# Side-chain changes in a minibinder against ThiS

Our target is the thiamine biosynthesis protein ThiS, from the Terrabacteria group.

Target sequence: MKINGQTAELVKTITLEEFLIEKNYNLSRIAVELNGVIVPKGKFAGIVLNDADCLEIVSFVGGG

Starting binder: SPEMERIRQGLIEAAEVALEMAKKYPKAYGIIEEGYERLKVVSDEQLIYPALRIYLAVKHKMSGEAREIALNALDKVLKVQ

Here is the predicted structure of the unmutated complex.
Amino acid sequence: MKINGQTAELVKTITLEEFLIEKNYNLSRIAVELNGVIVPKGKFAGIVLNDADCLEIVSFVGGG
Amino acid sequence: SPEMERIRQGLIEAAEVALEMAKKYPKAYGIIEEGYERLKVVSDEQLIYPALRIYLAVKHKMSGEAREIALNALDKVLKVQ
């Protein structure tokens, strides 16, 4: 699969929500486009990632 | 919140740079302009969505130096990993 233009390998079956949590994204501060479609946060848990998927993920830069 | 207002202002400034750079890219310009206006009015919880639309318009619908300048401005407020 591709994430922000980089190849990534899926080791096992994982949902989009689980993947984002595993990568330590703050789900309240990100937006995700999957295969050209913006994914609302309520849909993250219902989407199972596969090797053909292409993700674009942005978040706000942290700072204080 | 004060953090979200700083982020919103930063996004507005980056969008203004992106609009200037997009003057020769009408498809990108329209999307960026819409997102720019939404940055001013959406709630803190919704702010990331117009930001993503602006970012993707720059990334996919612009090219060359103009694209790079606009991306550099957006990178100050958006993290892409």

All the structures and effects we discuss come from computation, and none from experiment.

## Trial 1: E45D

We begin in the binder's third helix, shortening E45, which has no lasting contact with the target. The change is predicted to be neutral, so the starting sequence remains our working design. Aspartate finds no partner either, and it keeps the same charge, which probably explains the indifference.

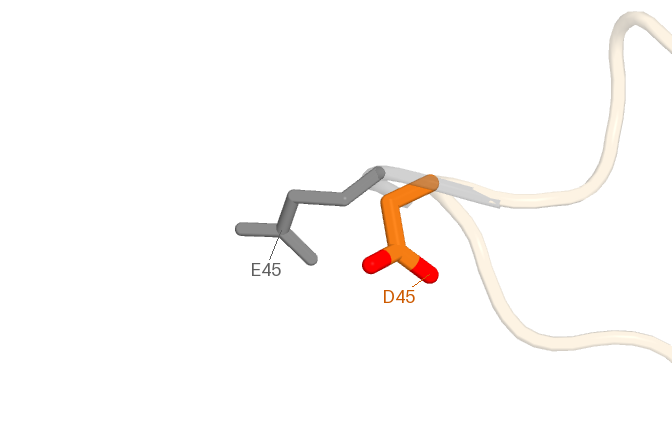
E45D, with the old side chain gray and the new one orange; target residues, blue in other close-ups, are too distant to appear. Throughout, dashed lines are the polar contacts of just the one model drawn; only those that persist from model to model count as bonds in the text.

## Trial 2: I48M+L56I

On the same helix, I48 nestles among target I30, A31, V58, S59 and F60, while L56 rests against target E33 and E56. When we replace both, predicted affinity falls, and we discard the pair.

The binder can no longer be placed reliably on the target. Flexible methionine may fit the hydrophobic patch less well, or beta-branched isoleucine may sit awkwardly in the helix; we cannot separate the two.

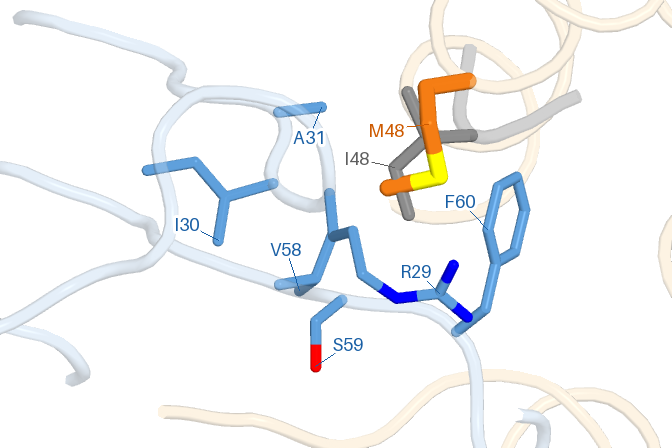
I48M amid target R29, I30, A31, V58, S59 and F60.

## Trial 3: K79V+Q81R

Now consider the binder's tail. K79 forms a backbone-to-backbone hydrogen bond with target S59, and Q81 only grazes target N4, Y25 and I57. Together the changes are predicted to be beneficial, and both enter the working design.

V79 preserves the backbone bond and adds packing against target V61. R81 hydrogen-bonds through its backbone to target N4 and Y25, while its side chain reaches the backbone of N24 and lies against Y25. The tail seems better anchored, though either change could be responsible.

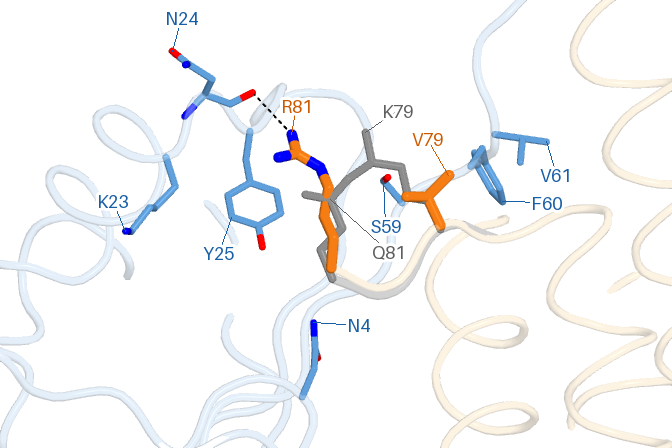
K79V+Q81R with target N4, N24, Y25, S59 and V61.

## Trial 4: E3D

In the binder's first helix, E3 forms a salt bridge with target R29. What happens if we shorten it? Predicted affinity holds steady, and we keep E3. Aspartate makes the same bridge, so this pairing apparently tolerates either length.

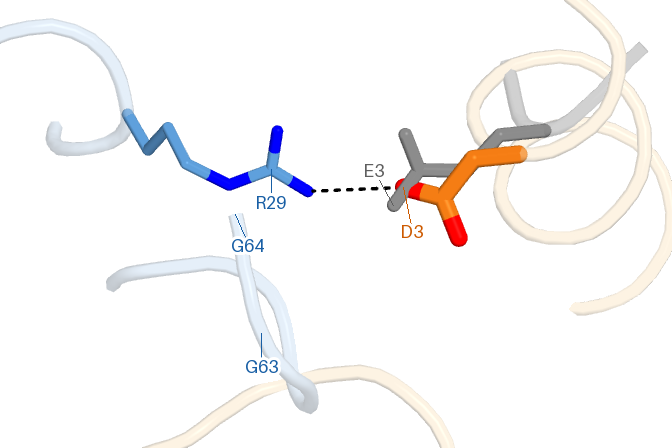
E3D near target R29, G63 and G64.

## Trial 5: K59L+R81K

Binder K59, in helix 3, forms a salt bridge with target E56 and a hydrogen bond to the backbone of N4. R81 ties the tail to target N4, N24 and Y25. Changing both is predicted to be deleterious, so neither change stays.

L59 merely brushes target E56, and binder H60 loses its hydrogen bond to that residue. K81 retains the bonds made by its backbone but gives up the N24 bond and Y25 packing. Losses at either site could explain the decline.

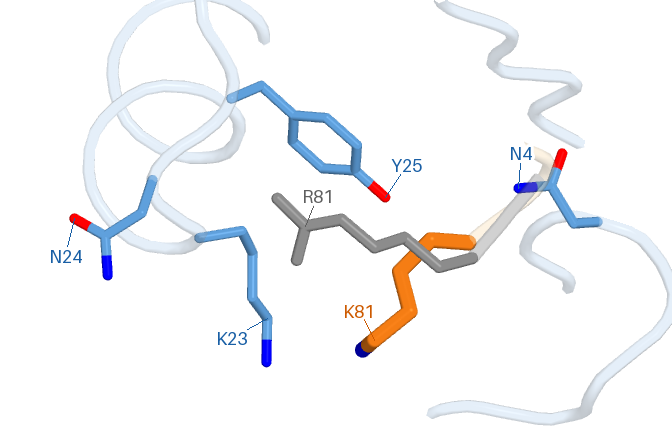
R81K beside target N4, K23, N24 and Y25.

## Trial 6: Y55E+R81V

Here we change Y55, which leans from helix 3 onto target V58, along with R81, the tail's link to target N4, N24 and Y25. Predicted affinity falls, and the working design stands.

There is no trustworthy arrangement of the complex to inspect. Plausibly, glutamate is a poor neighbour for a hydrophobic valine, and V81 lacks arginine's reach and hydrogen-bonding groups.

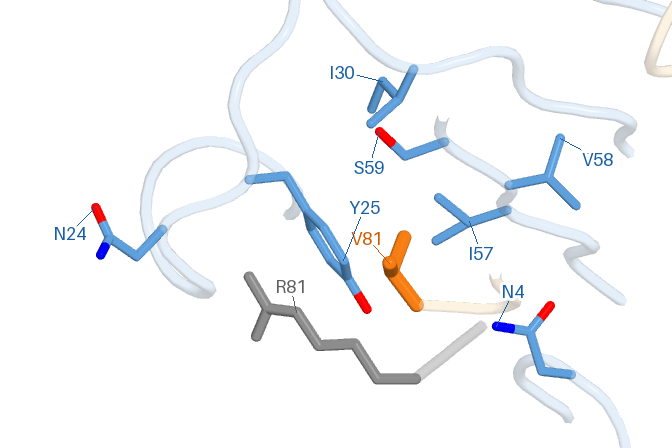
R81V with surrounding target residues, including N4, N24, Y25 and I57.

## Trial 7: V80L

Next we enlarge the tail's V80, which sits against target N4. The result is a fall in predicted affinity, so valine stays.

Leucine itself gains a backbone hydrogen bond to target N4 and packing on V58. But look at its neighbours: binder K59 and R81 lose their bonds to N4, and binder H60 loses its bond to target E56. The extra bulk appears to disturb a polar network worth more than the new contacts.

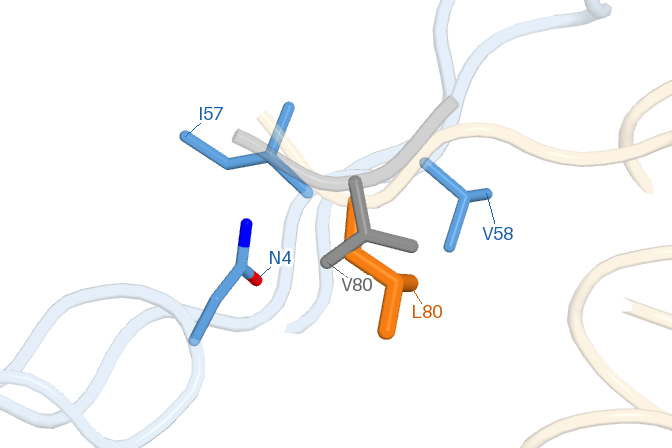
V80L next to target N4, I57 and V58.

## Trial 8: K59G

This time we remove the side chain of binder K59, the partner of target E56 and the N4 backbone. The change is predicted to be deleterious and is dropped. Glycine makes no persistent contact, which suggests that lysine's polar interactions matter, although glycine may also loosen the helix.

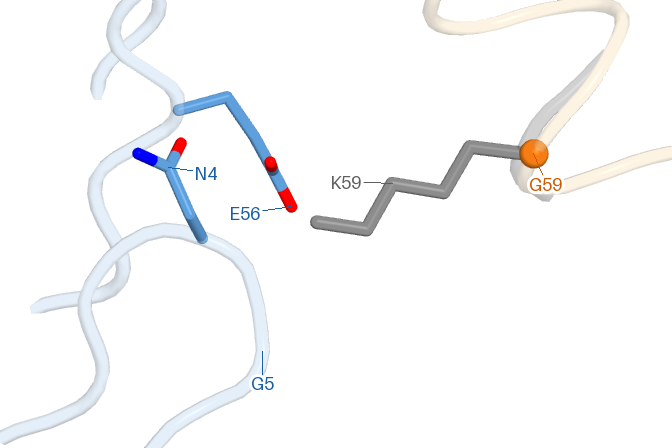
K59G with target N4, G5 and E56.

## Trial 9: Y55V+L56F

In helix 3, Y55 covers target V58, and L56 lies across target E33 and E56. We shrink the first and enlarge the second. Predicted affinity falls, and we retain the original pair.

V55 still meets V58, but F56 touches only E33. Elsewhere, binder L52 gains packing on target V32 and E33, and binder R53 forms a salt bridge with E33. Meanwhile, target F60 loses binder L11, and target N4 loses binder K59 and V80. The binder seems to shift toward E33 at the expense of other sites.

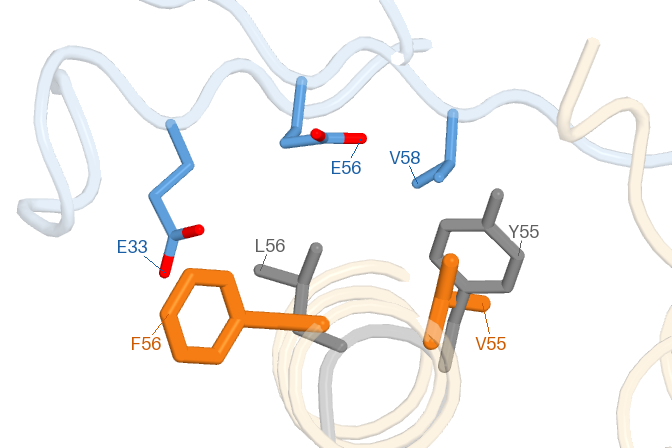
Y55V+L56F facing target E33, E56 and V58.

## Trial 10: H60R

Further along helix 3, H60 hydrogen-bonds to target E56. With arginine here, predicted affinity rises sharply, and H60R joins the working design.

R60 trades that bond for a salt bridge with target E33. Arginine is longer than histidine and far more consistently positive, which probably suits this acidic part of the target's sheet.

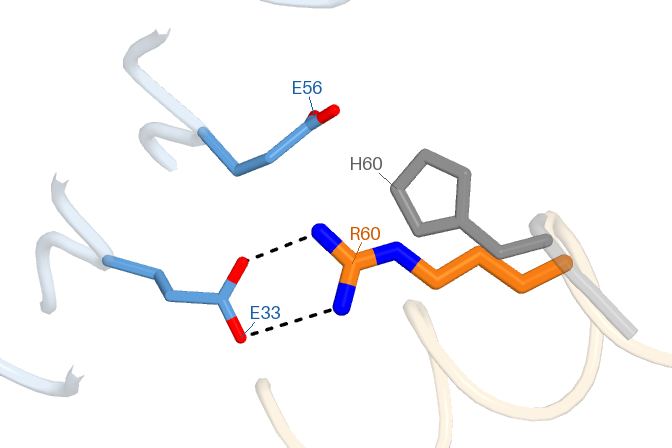
H60R with target E33 and E56.

## Trial 11: L52Y

Binder L52, in helix 3, fits among target A31, I38 and V58. Tyrosine is predicted to be strongly deleterious, so we keep leucine.

Y52 hydrogen-bonds to target E33 and presses on E33 and V58. Binder L78 and V80 now reach V58 too, but binder Y55 and L56 lose their packing. The ring is probably too large for this spot and displaces its neighbours.

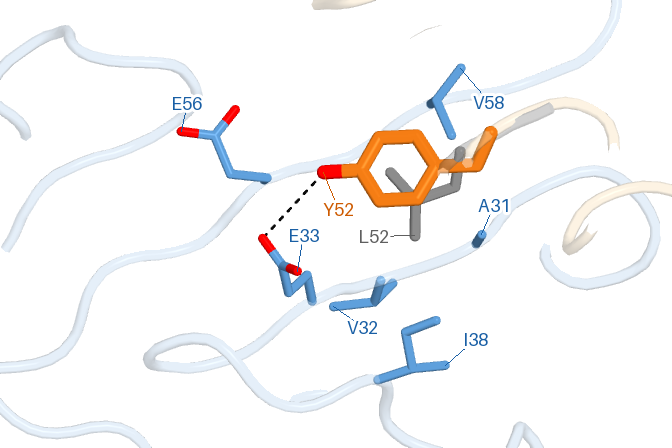
L52Y among target A31, V32, E33, I38, E56 and V58.

## Trial 12: D75R

In helix 4, we reverse the charge of D75, which only skims target V61. Predicted affinity rises, and we carry D75R forward.

Arginine's contact with V61 is just as faint, so the contacts do not explain the gain. Longer-range electrostatics or a more stable helix are possibilities.

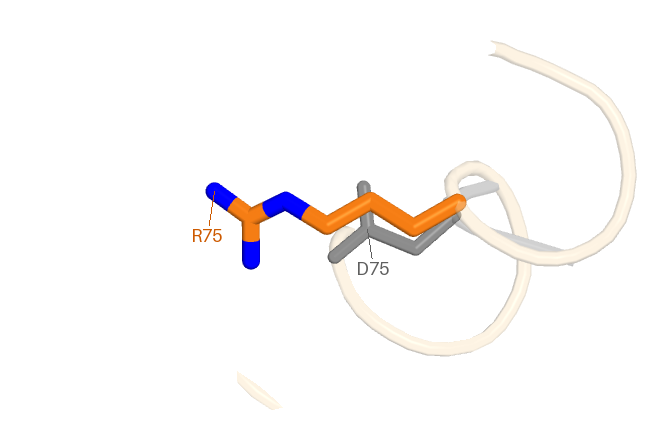
D75R, with no target residue near enough to be drawn.

## Trial 13: L52Y

With R75 in place, we again put tyrosine at binder position 52, where leucine contacts target A31, I38 and V58. Predicted affinity falls steeply, and leucine remains.

This time tyrosine keeps those partners and adds packing on target E33, without the hydrogen bond. Binder L78 gains target V58, while binder L56 again loses E33. Both trials point to crowding, despite their different contacts.

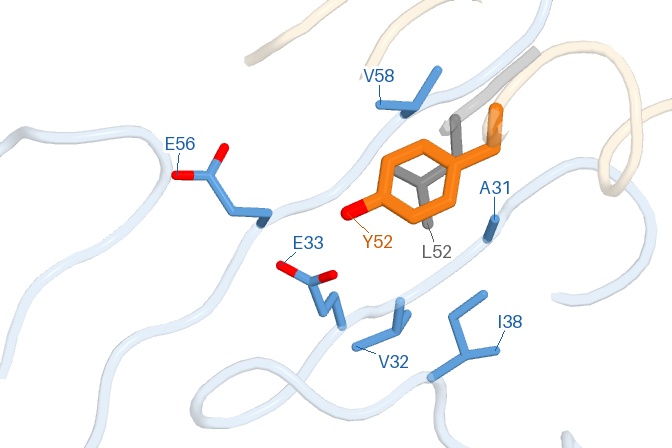
L52Y surrounded by target A31, V32, E33, I38, E56 and V58.

## Trial 14: E45D+V79T

Binder E45 now lightly brushes target K41, while V79 pairs with the backbone of target S59 and rests on V61. The combination is predicted to be neutral, and we leave it aside.

D45 has no regular partner, and T79 keeps the backbone bond without the V61 packing. Apparently neither lost contact contributes much.

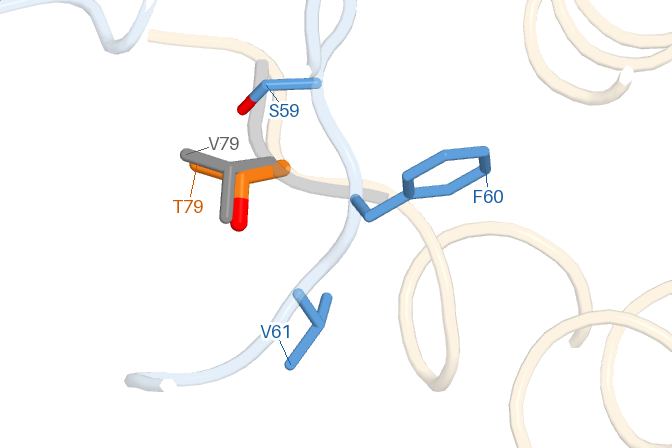
V79T alongside target S59, F60 and V61.

## Trial 15: R53H+L56Q

Back in helix 3, R53 scarcely reaches target I38, and L56 lies on target E33 and E56. Replacing both brings a large fall in predicted affinity, so the working design is unchanged.

H53 settles against I38, Q56 exchanges leucine's packing for a hydrogen bond to E33, and binder R81 loses a bond to the backbone of target K23. Leucine may be valuable for covering the glutamates' hydrocarbon stems, but removing the positive charge at 53 could also hurt.

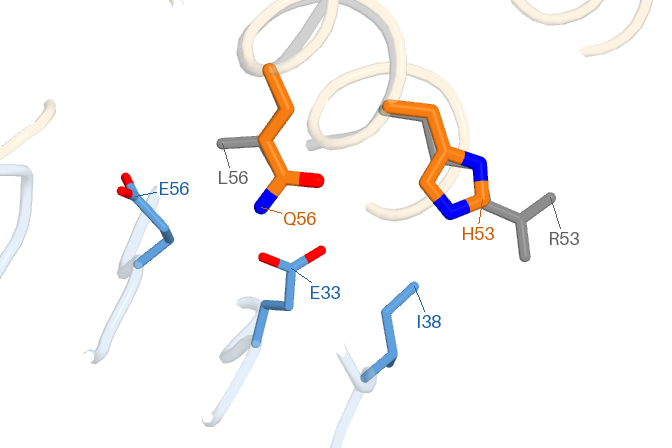
R53H+L56Q opposite target E33, I38 and E56.

## Trial 16: V79T

We now change binder V79 alone, with its backbone bond to target S59 and its side chain on V61. Predicted affinity is essentially unchanged, and we keep valine.

Similarly shaped threonine again preserves only the backbone bond. The V61 packing therefore looks dispensable, hinting that Q81R mattered more in trial 3, though we never see that change alone.

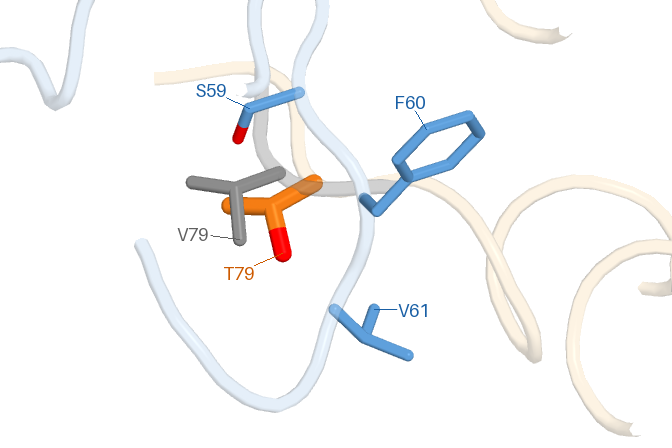
V79T near target S59, F60 and V61.

## K79V+Q81R+H60R+D75R

These four changes give our best design, with a confidently modelled interface and a predicted affinity far above that of the start.

Final binder: SPEMERIRQGLIEAAEVALEMAKKYPKAYGIIEEGYERLKVVSDEQLIYPALRIYLAVKRKMSGEAREIALNALRKVLVVR

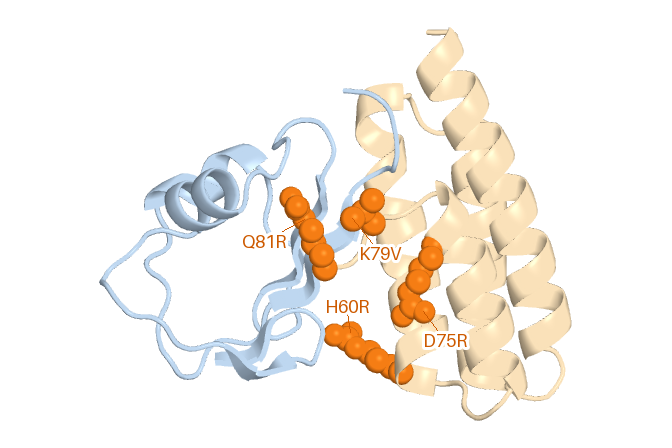
The whole final complex, with the target pale blue, the binder pale orange and the changed side chains as orange spheres.

So what does ThiS want from a binder? The predictions favor a hydrophobic centre, with binder I48, Y49, L52 and Y55 covering the surface around target A31, I38 and V58. Target F60 is surrounded by binder M4, I7, L11, L47, I48 and L78, most of them untested here. Leucine is strongly preferred to tyrosine at 52. I48, Y55 and L56 also look worth keeping, although they are changed only in pairs.

Beside that centre, the predictions favor long, positive side chains: binder K59 for target E56, and binder R60 for target E33. Arginine is also favored at binder position 75, for unclear reasons, and either acidic residue serves at 3, opposite target R29.

In the modelled complex, binder V77 and V79 pair with the backbones of target V61 and S59. The favored tail has valine or threonine at 79, compact valine at 80 and probably arginine at 81.

The predictions argue against extra bulk at 52 or 80 and against stripping away the lysine at 59. They also caution against gaining a new contact at the cost of those its neighbours already make.